The site on this target, a Cupin 2 conserved barrel domain protein from Flavobacteriales, poses a mixed chemical problem. Hydrophobic side chains lie beside charged ones and a largely polar loop, so a binder has to cover nonpolar surface while finding partners for any polar groups it shields from water. Every structure and binding effect described here is a prediction, drawn from evaluating computed interfaces rather than from measurement.

Target sequence: MAEIKHLNSLHRTDKQLSVSILFEGKEGVTRSLYLKKDGLLPEHTTAIPAVLLCVTGKVTYEDEKGCQVVLEPGNFQNIEPNIKHWVKSFEDSQLLLMK

Starting binder, a 76-residue helical miniprotein: SKVEAIARRLRNGSPEERREARRALLAYLRYLRSRGLRSEEDRREYLEAKSLKDDLVIEAAAMGDSEEFAELEAEQ

Predicted complex (target, then binder):
């Protein structure tokens, strides 16, 4: 049996926000994000479509067009290209960012 | 691609090489915009370069480097 890994192993817990590559494919990259409680992924844009998936914890996704949604485990949000957005955590949260 | 070569330097380079690669990326973005993004190939290259820059923004935020974050975020 191959070694089982957990997303926690990709992150140092001493930071409010941690980002690590989970998988780099031919056409895209999936990143693991860790936010401590009350963490912030500050305002930014992405040039290409992306998906933000909540694996554990609870976060808000907000954007400049007025979208404001809560993501709980299993929830995901499509991120539109070139729209400013940000993420805030209610508790320690593990997310996947797929591009 | 040119963007992929820059990305490898960012991942694998010395601190100096990574700084040079970042500057090269920002210069390349400015160059592509200066051409007007009229051809399909220029638009593809721009999207690839911009996506790499967007990734660096997130990484700068995670590192707590507010100066780098601001510089990267300001580039279109």
């Amino acid at each position: 049996m191959a070694e089982i890994k957990h997303l926690n192993s990709l992150h140092r817990t001493d930071k409010q926000l941690s980002v690590s590559i989970l998988f780099e494919g031919k056409e895209g990259v999936t990143r693991s994000l860790y936010l401590k409680k009350d963490g912030l992924l500050p305002e930014h844009t992405t040039a290409i479509p992306a998906v933000l998936l909540c694996v554990t914890g609870k976060v808000t996704y907000e954007d400049e067009k007025g979208c404001q949604v809560v993501l709980e485990p299993g929830n995901f949000q499509n991120i539109e290209p070139n729209i400013k957005h940000w993420v805030k955590s209610f508790e320690d949260s593990q997310l996947l960012l797929m591009k | 691609s040119k963007v992929e070569a820059i990305a490898r330097r960012l991942r694998n380079g010395s601190p100096e090489e990574r700084r040079e690669a970042r500057r090269a990326l920002l210069a390349y973005l400015r160059y592509l915009r200066s051409r007007g993004l009229r051809s399909e190939e220029d638009r593809r290259e721009y999207l690839e370069a911009k996506s790499l820059k967007d990734d660096l923004v997130i990484e700068a935020a995670a590192m707590g480097d507010s100066e780098e974050f601001a510089e990267l975020e300001a580039e279109q």

The binder's third helix lies across the site, with further contacts from the first and fourth. Each design adds substitutions to the parent, the best sequence so far. Substitutions always refer to the binder.

## Design 1: E73D

With E73D, the modelled interface deteriorates. E73, on helix 4, rests against the target's loop residue H44, whereas aspartate makes no lasting contact. The charge is the same, so the likely problem is reach: aspartate is one methylene shorter.

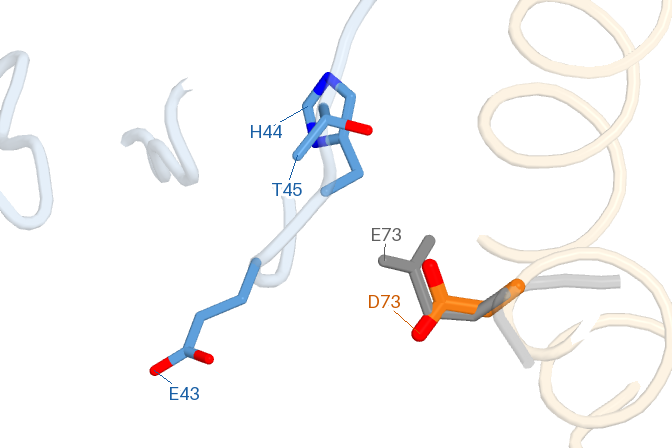
E73D near target E43, H44 and T45, with the old side chain in gray, the new one in orange and target residues in blue. In every panel, a dashed line is a polar contact in that particular model; some don't hold up in repeat predictions, and the text doesn't count them.

## Design 2: S51D, D55H, E59D, F69Y

Combining S51D, D55H, E59D and F69Y leaves the modelled interface about level. On helix 3, H55 still touches target R31 but lacks aspartate's salt bridges to R31 and K99. D51 trades contact with target I48 for its own bridge to K99, and D59 only grazes the target. Y69 stays against target P42 and adds a hydrogen bond to the E43 backbone, while binder E73 loses H44. Gains and losses may cancel, and the parent stays.

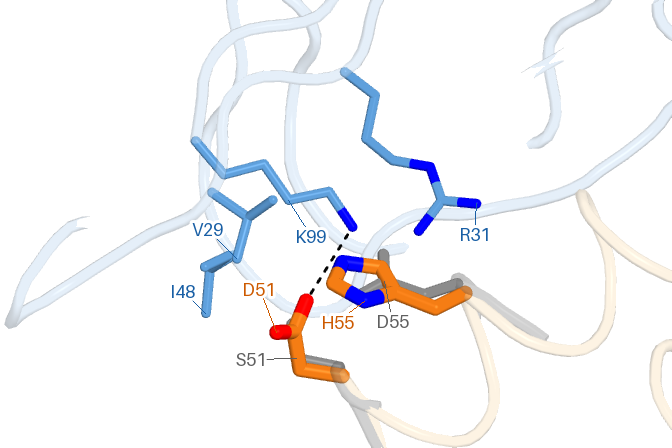
D55H and S51D with target R31, I48 and K99.

## Design 3: I58L

I58L makes little difference to the modelled interface and is not kept. Isoleucine, on helix 3, contacts target V19, L41 and H44, and leucine retains the last two. This largely nonpolar patch seems to tolerate either branching pattern.

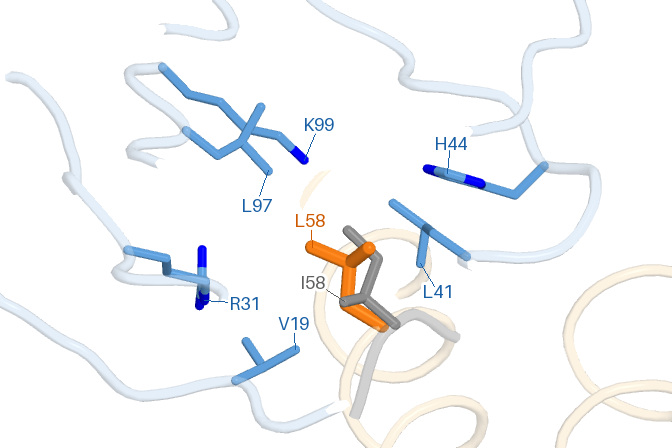
I58L among target V19, L41 and H44.

## Design 4: D54S

The modelled interface deteriorates with D54S. D54, on helix 3, lies against target T46 and hydrogen-bonds to the backbone of A47. Serine bonds to the T45 backbone instead, and binder V57 gains contact with H44. These seem poor compensation, perhaps because a short hydroxyl cannot match the way the carboxylate fits this loop.

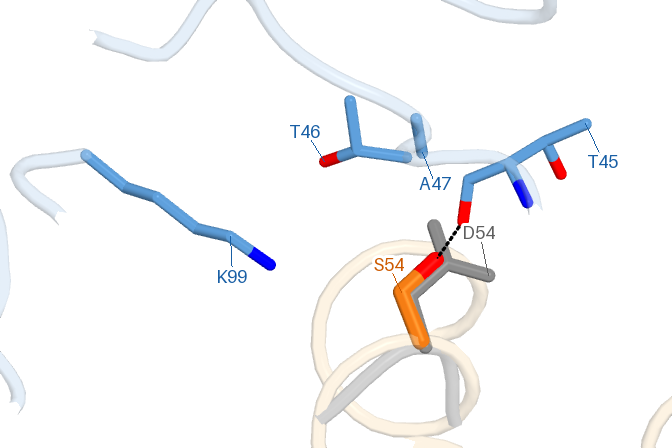
D54S beside target T45, T46 and A47.

## Design 5: K50M, M63E

K50M and M63E together improve the modelled interface. Their own contacts explain little: M50 touches target A47 more lightly than lysine does, and position 63 only brushes target K15 before and after. Nearby on helix 3, however, S51 gains hydrogen bonds to target K99, and L47 meets target I48. The helix may be settling differently, though neither substitution can be credited alone. This design becomes the parent.

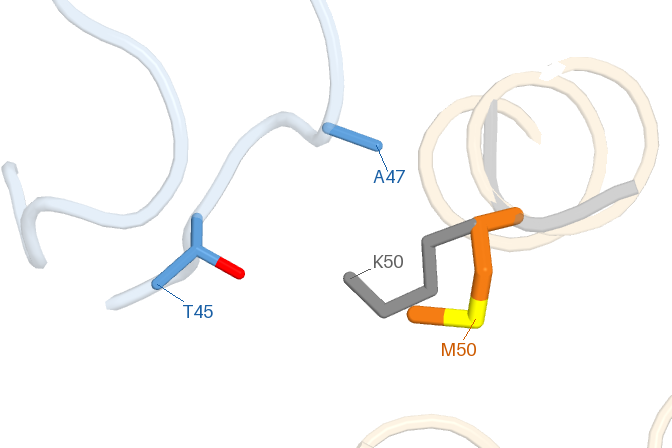
K50M near target T45 and A47.

## Design 6: D55L, I58L, A62L, E73L

With D55L, I58L, A62L and E73L, the modelled interface deteriorates sharply. No reliable binding arrangement emerges, so only the old contacts can guide us. Leucine cannot replace the salt bridges from D55 to target R31 and K99, may crowd target L17 where A62 sits, and changes the side chain facing H44 at position 73. I58L, tolerated alone earlier, is the least likely cause.

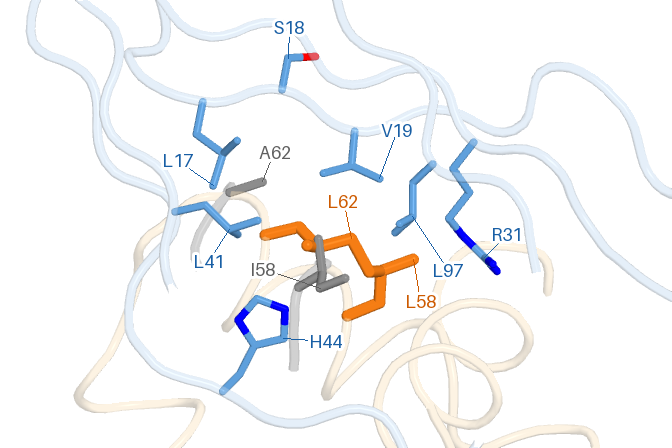
I58L and A62L, laid onto the parent's pose, near target L17, V19 and L41.

## Design 7: D54E, D55E

D54E and D55E cause a large deterioration in the modelled interface. Both charges survive, yet the binder has no dependable placement. An extra methylene may push the carboxylates past their target partners, the A47 backbone for position 54 and R31 and K99 for position 55. Charge alone appears insufficient for this pair.

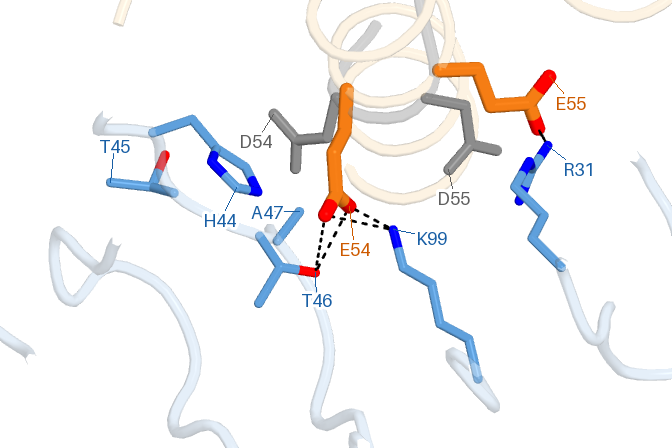
D54E and D55E with target R31, T46, A47 and K99.

## Design 8: L47V, D54N, D55N, E63M

The modelled interface deteriorates severely under L47V, D54N, D55N and E63M, and the binder's position becomes uncertain. Asparagine roughly preserves aspartate's size but removes its charge, which may matter beside target R31 and K99. Valine also shortens the side chain that meets target I48, and M63 removes an acid near K15, so the cause cannot be isolated.

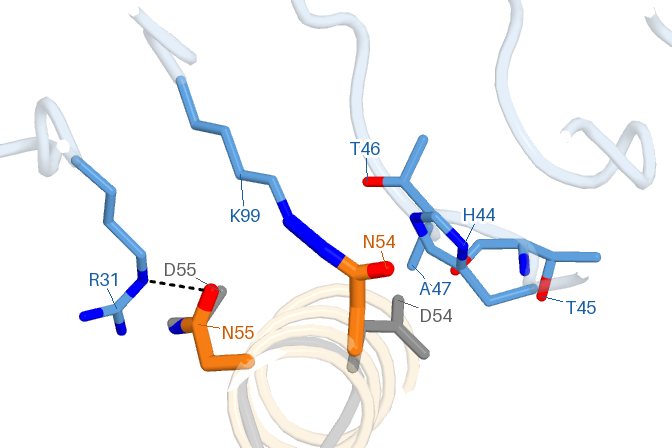
D54N and D55N with target R31, T46, A47 and K99.

## Design 9: E73K

E73K improves the modelled interface. In place of glutamate's contact with target H44, lysine forms a hydrogen bond to the backbone of E43. Its long side chain can plausibly deliver a donor to a carbonyl that aspartate and glutamate cannot satisfy, and positive charge may suit the acidic neighbourhood. K73 is carried forward.

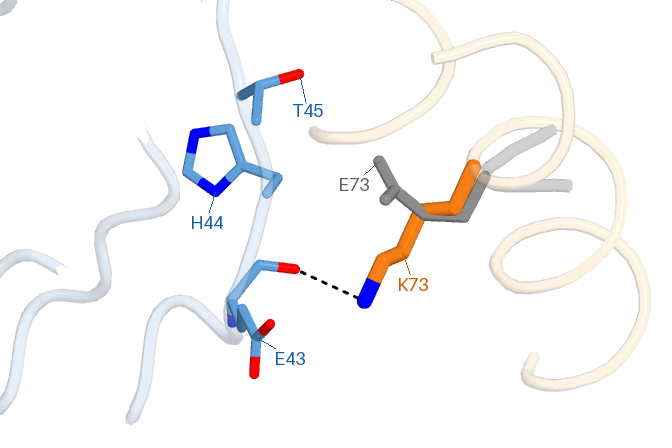
E73K beside target E43, H44 and T45.

## Design 10: R11Q, A62R

Pairing R11Q with A62R makes the modelled interface deteriorate drastically, leaving no trustworthy pose. Glutamine cannot maintain the salt bridge from R11, on helix 1, to target E24. Arginine puts bulk and charge where alanine meets the nonpolar target L17, close to the positive K15. Either could be responsible.

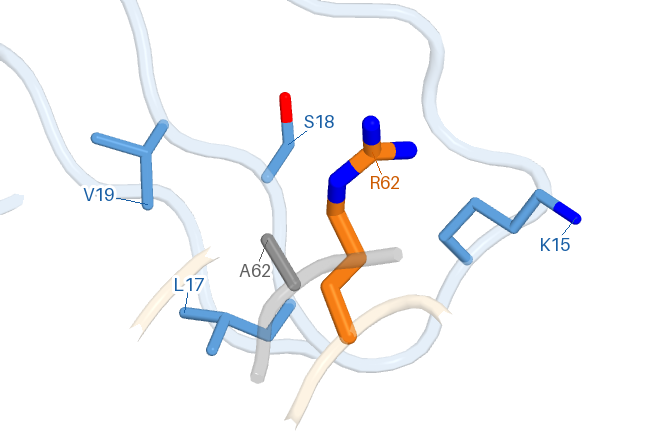
A62R near target K15, L17, S18 and V19.

## Design 11: D55N, E59A

After D55N and E59A, the modelled interface deteriorates. N55 touches and hydrogen-bonds to target R31, but both salt bridges are gone, suggesting that a neutral amide only partly replaces the carboxylate. A59 also gives up glutamate's contact with target V19, and binder S51 loses I48, so the cost may be shared.

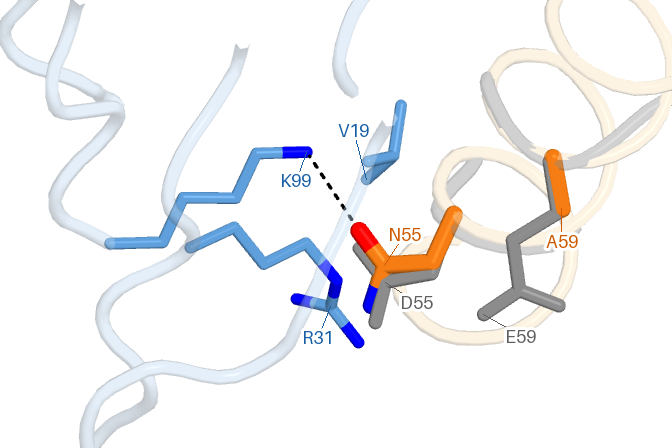
D55N and E59A with target V19, R31 and K99.

## Design 12: K2R, R11K, S51N, Q76E

With K2R, R11K, S51N and Q76E, the modelled interface improves. Position 2 has no steady target contact either way. K11 preserves the salt bridge to target E24, and N51 preserves both the I48 contact and the K99 hydrogen bond. The clearest gain is at the binder's C-terminus, where E76 keeps glutamine's interactions with target T45 and adds a bond to its backbone and contact with H44. That may explain the result, although it is not tested alone. All four pass into the parent.

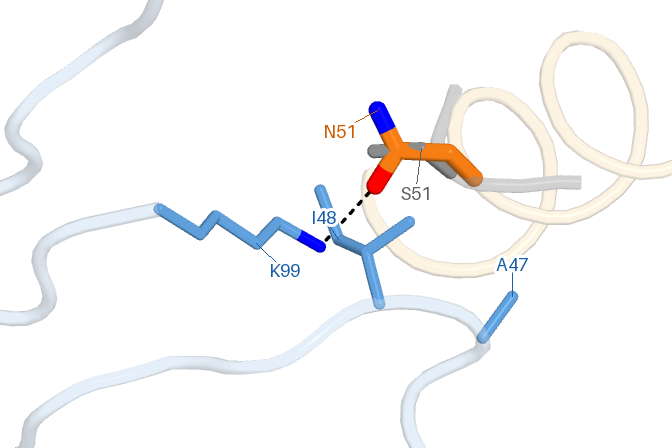
S51N with target A47, I48 and K99.

## Design 13: A62P, E63R, F69Y, E76A

A62P, E63R, F69Y and E76A bring a deterioration in the modelled interface. R63 loses the salt bridge that E63 makes to target K15 in this parent, and A76 abandons H44 and T45. Y69 only skims target P42, which binder A61 also loses. P62 adds contact with V19 but may strain helix 3. A new bridge from binder E59 to target R31 apparently cannot offset all this.

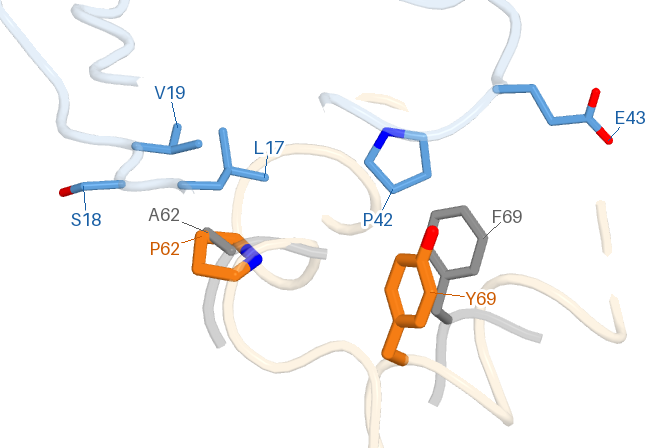
A62P and F69Y near target L17, S18, V19 and P42.

## Design 14: L47V, D54P, D55I, V57I

The modelled interface deteriorates greatly with L47V, D54P, D55I and V57I, and no convincing complex forms. Proline and isoleucine remove the carboxylates serving the target's A47 backbone, R31 and K99, and a mid-helix proline may distort the binder itself. Any effect of V47 near target I48, or I57 near H44, cannot be separated out.

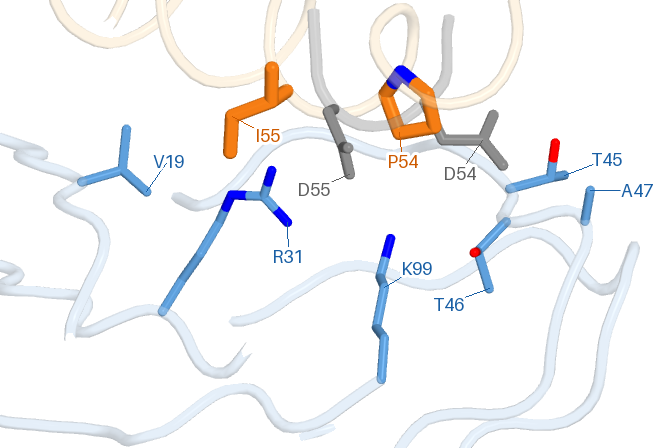
D54P and D55I with target R31, T46, A47 and K99.

## Design 15: K73H, E76S

Under K73H and E76S, the modelled interface deteriorates. Histidine keeps the hydrogen bond to the target's E43 backbone, but serine is left with slight contact to T45 in place of glutamate's network, perhaps because it is too short. The binder's K11 and E63 also lose their salt bridges, which the local changes do not readily explain.

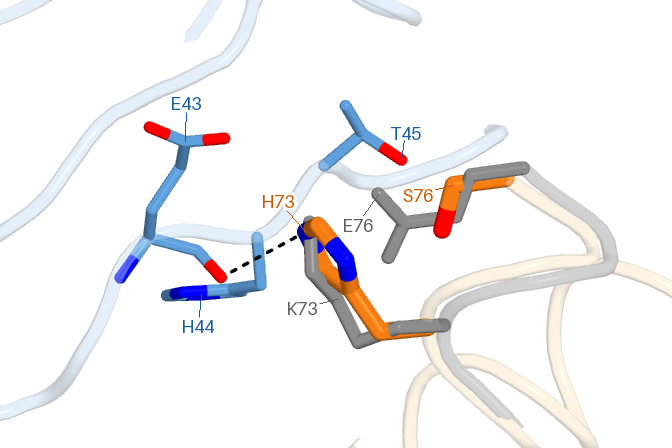
E76S and K73H along target E43, H44 and T45.

## Design 16: D54R, D55L, F69L, E76A

D54R, D55L, F69L and E76A produce a steep deterioration of the modelled interface, with no credible placement of the binder. Two acids near target R31 and K99 give way to a cation and a hydrocarbon, probably a poor match. The aromatic ring on target P42 and the hydrogen-bonding partner for T45 are removed as well.

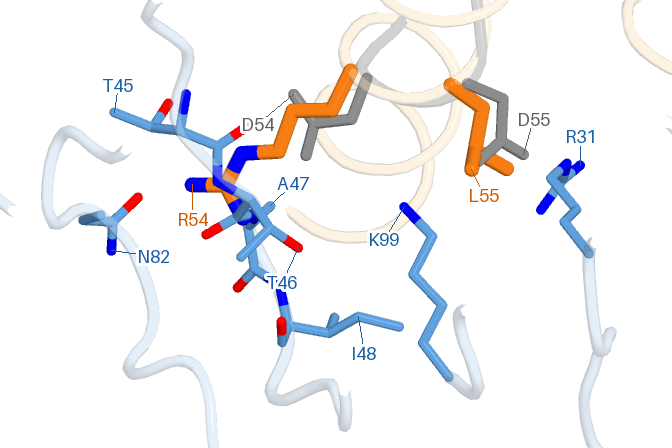
D54R and D55L, laid onto the parent's pose, near target R31, T46, A47 and K99.

## Design 17: L47I, N51Y

With L47I and N51Y, the modelled interface deteriorates substantially. Leucine lies against target A47 and I48, whereas isoleucine makes only glancing contact with I48. Tyrosine touches I48 and K99 but lacks asparagine's hydrogen bond to the lysine. Its large ring may crowd this end of helix 3 while leaving that charge less well partnered.

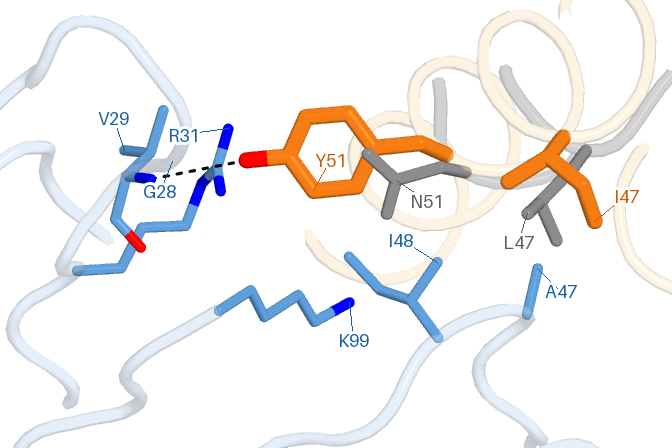
N51Y and L47I beside target A47, I48 and K99.

## Design 18: D54Q, K73T

A major deterioration of the modelled interface follows D54Q and K73T. Q54 touches target T45 and T46 without bonding to the A47 backbone, and the short T73 no longer reaches the E43 backbone. Binder L47 and E63 lose their contacts too, suggesting that removing two anchors on the loop disturbs the whole helix.

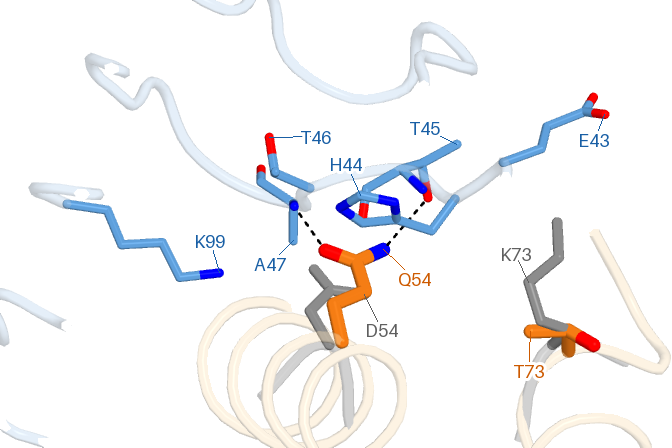
D54Q and K73T with target E43, T45, T46 and A47.

## What this target wants

The best sequence overall is design 12, which carries K2R, R11K, K50M, S51N, M63E, E73K and Q76E. Its modelled interface is confidently placed and greatly improved over the start.

Final binder: SRVEAIARRLKNGSPEERREARRALLAYLRYLRSRGLRSEEDRREYLEAMNLKDDLVIEAAAEGDSEEFAELKAEE

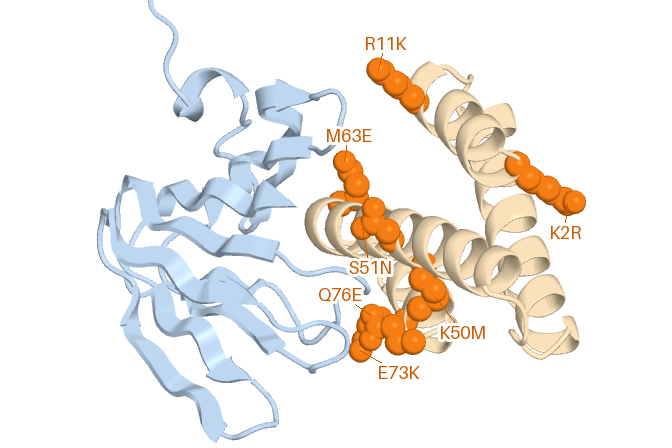
The final complex, with the target in pale blue, the binder in pale orange and side chains that differ from the start as orange spheres.

The predictions favor two aspartates at the centre of helix 3: D54 for the target's T46 and A47 backbone, and D55 for R31 and K99. Around them, they favor leucine at 47 against target A47 and I48, a compact polar residue at 51 for K99, and isoleucine or leucine at 58 for the nonpolar patch. Alanines at 61 and 62 and phenylalanine at 69 complete the packing on target P42, L17 and S18.

At the edges, the favored binder has lysine at 73 for the target's E43 backbone, glutamate at 76 for H44 and T45, a positive residue at 11 for E24, and glutamate at 63 for K15. The predictions argue against lengthening the aspartate pair or making it nonpolar, adding bulk at 51 or 62, and shortening 73 or 76. Most of these warnings come from combined substitutions, so the evidence is most direct at positions 54 and 73.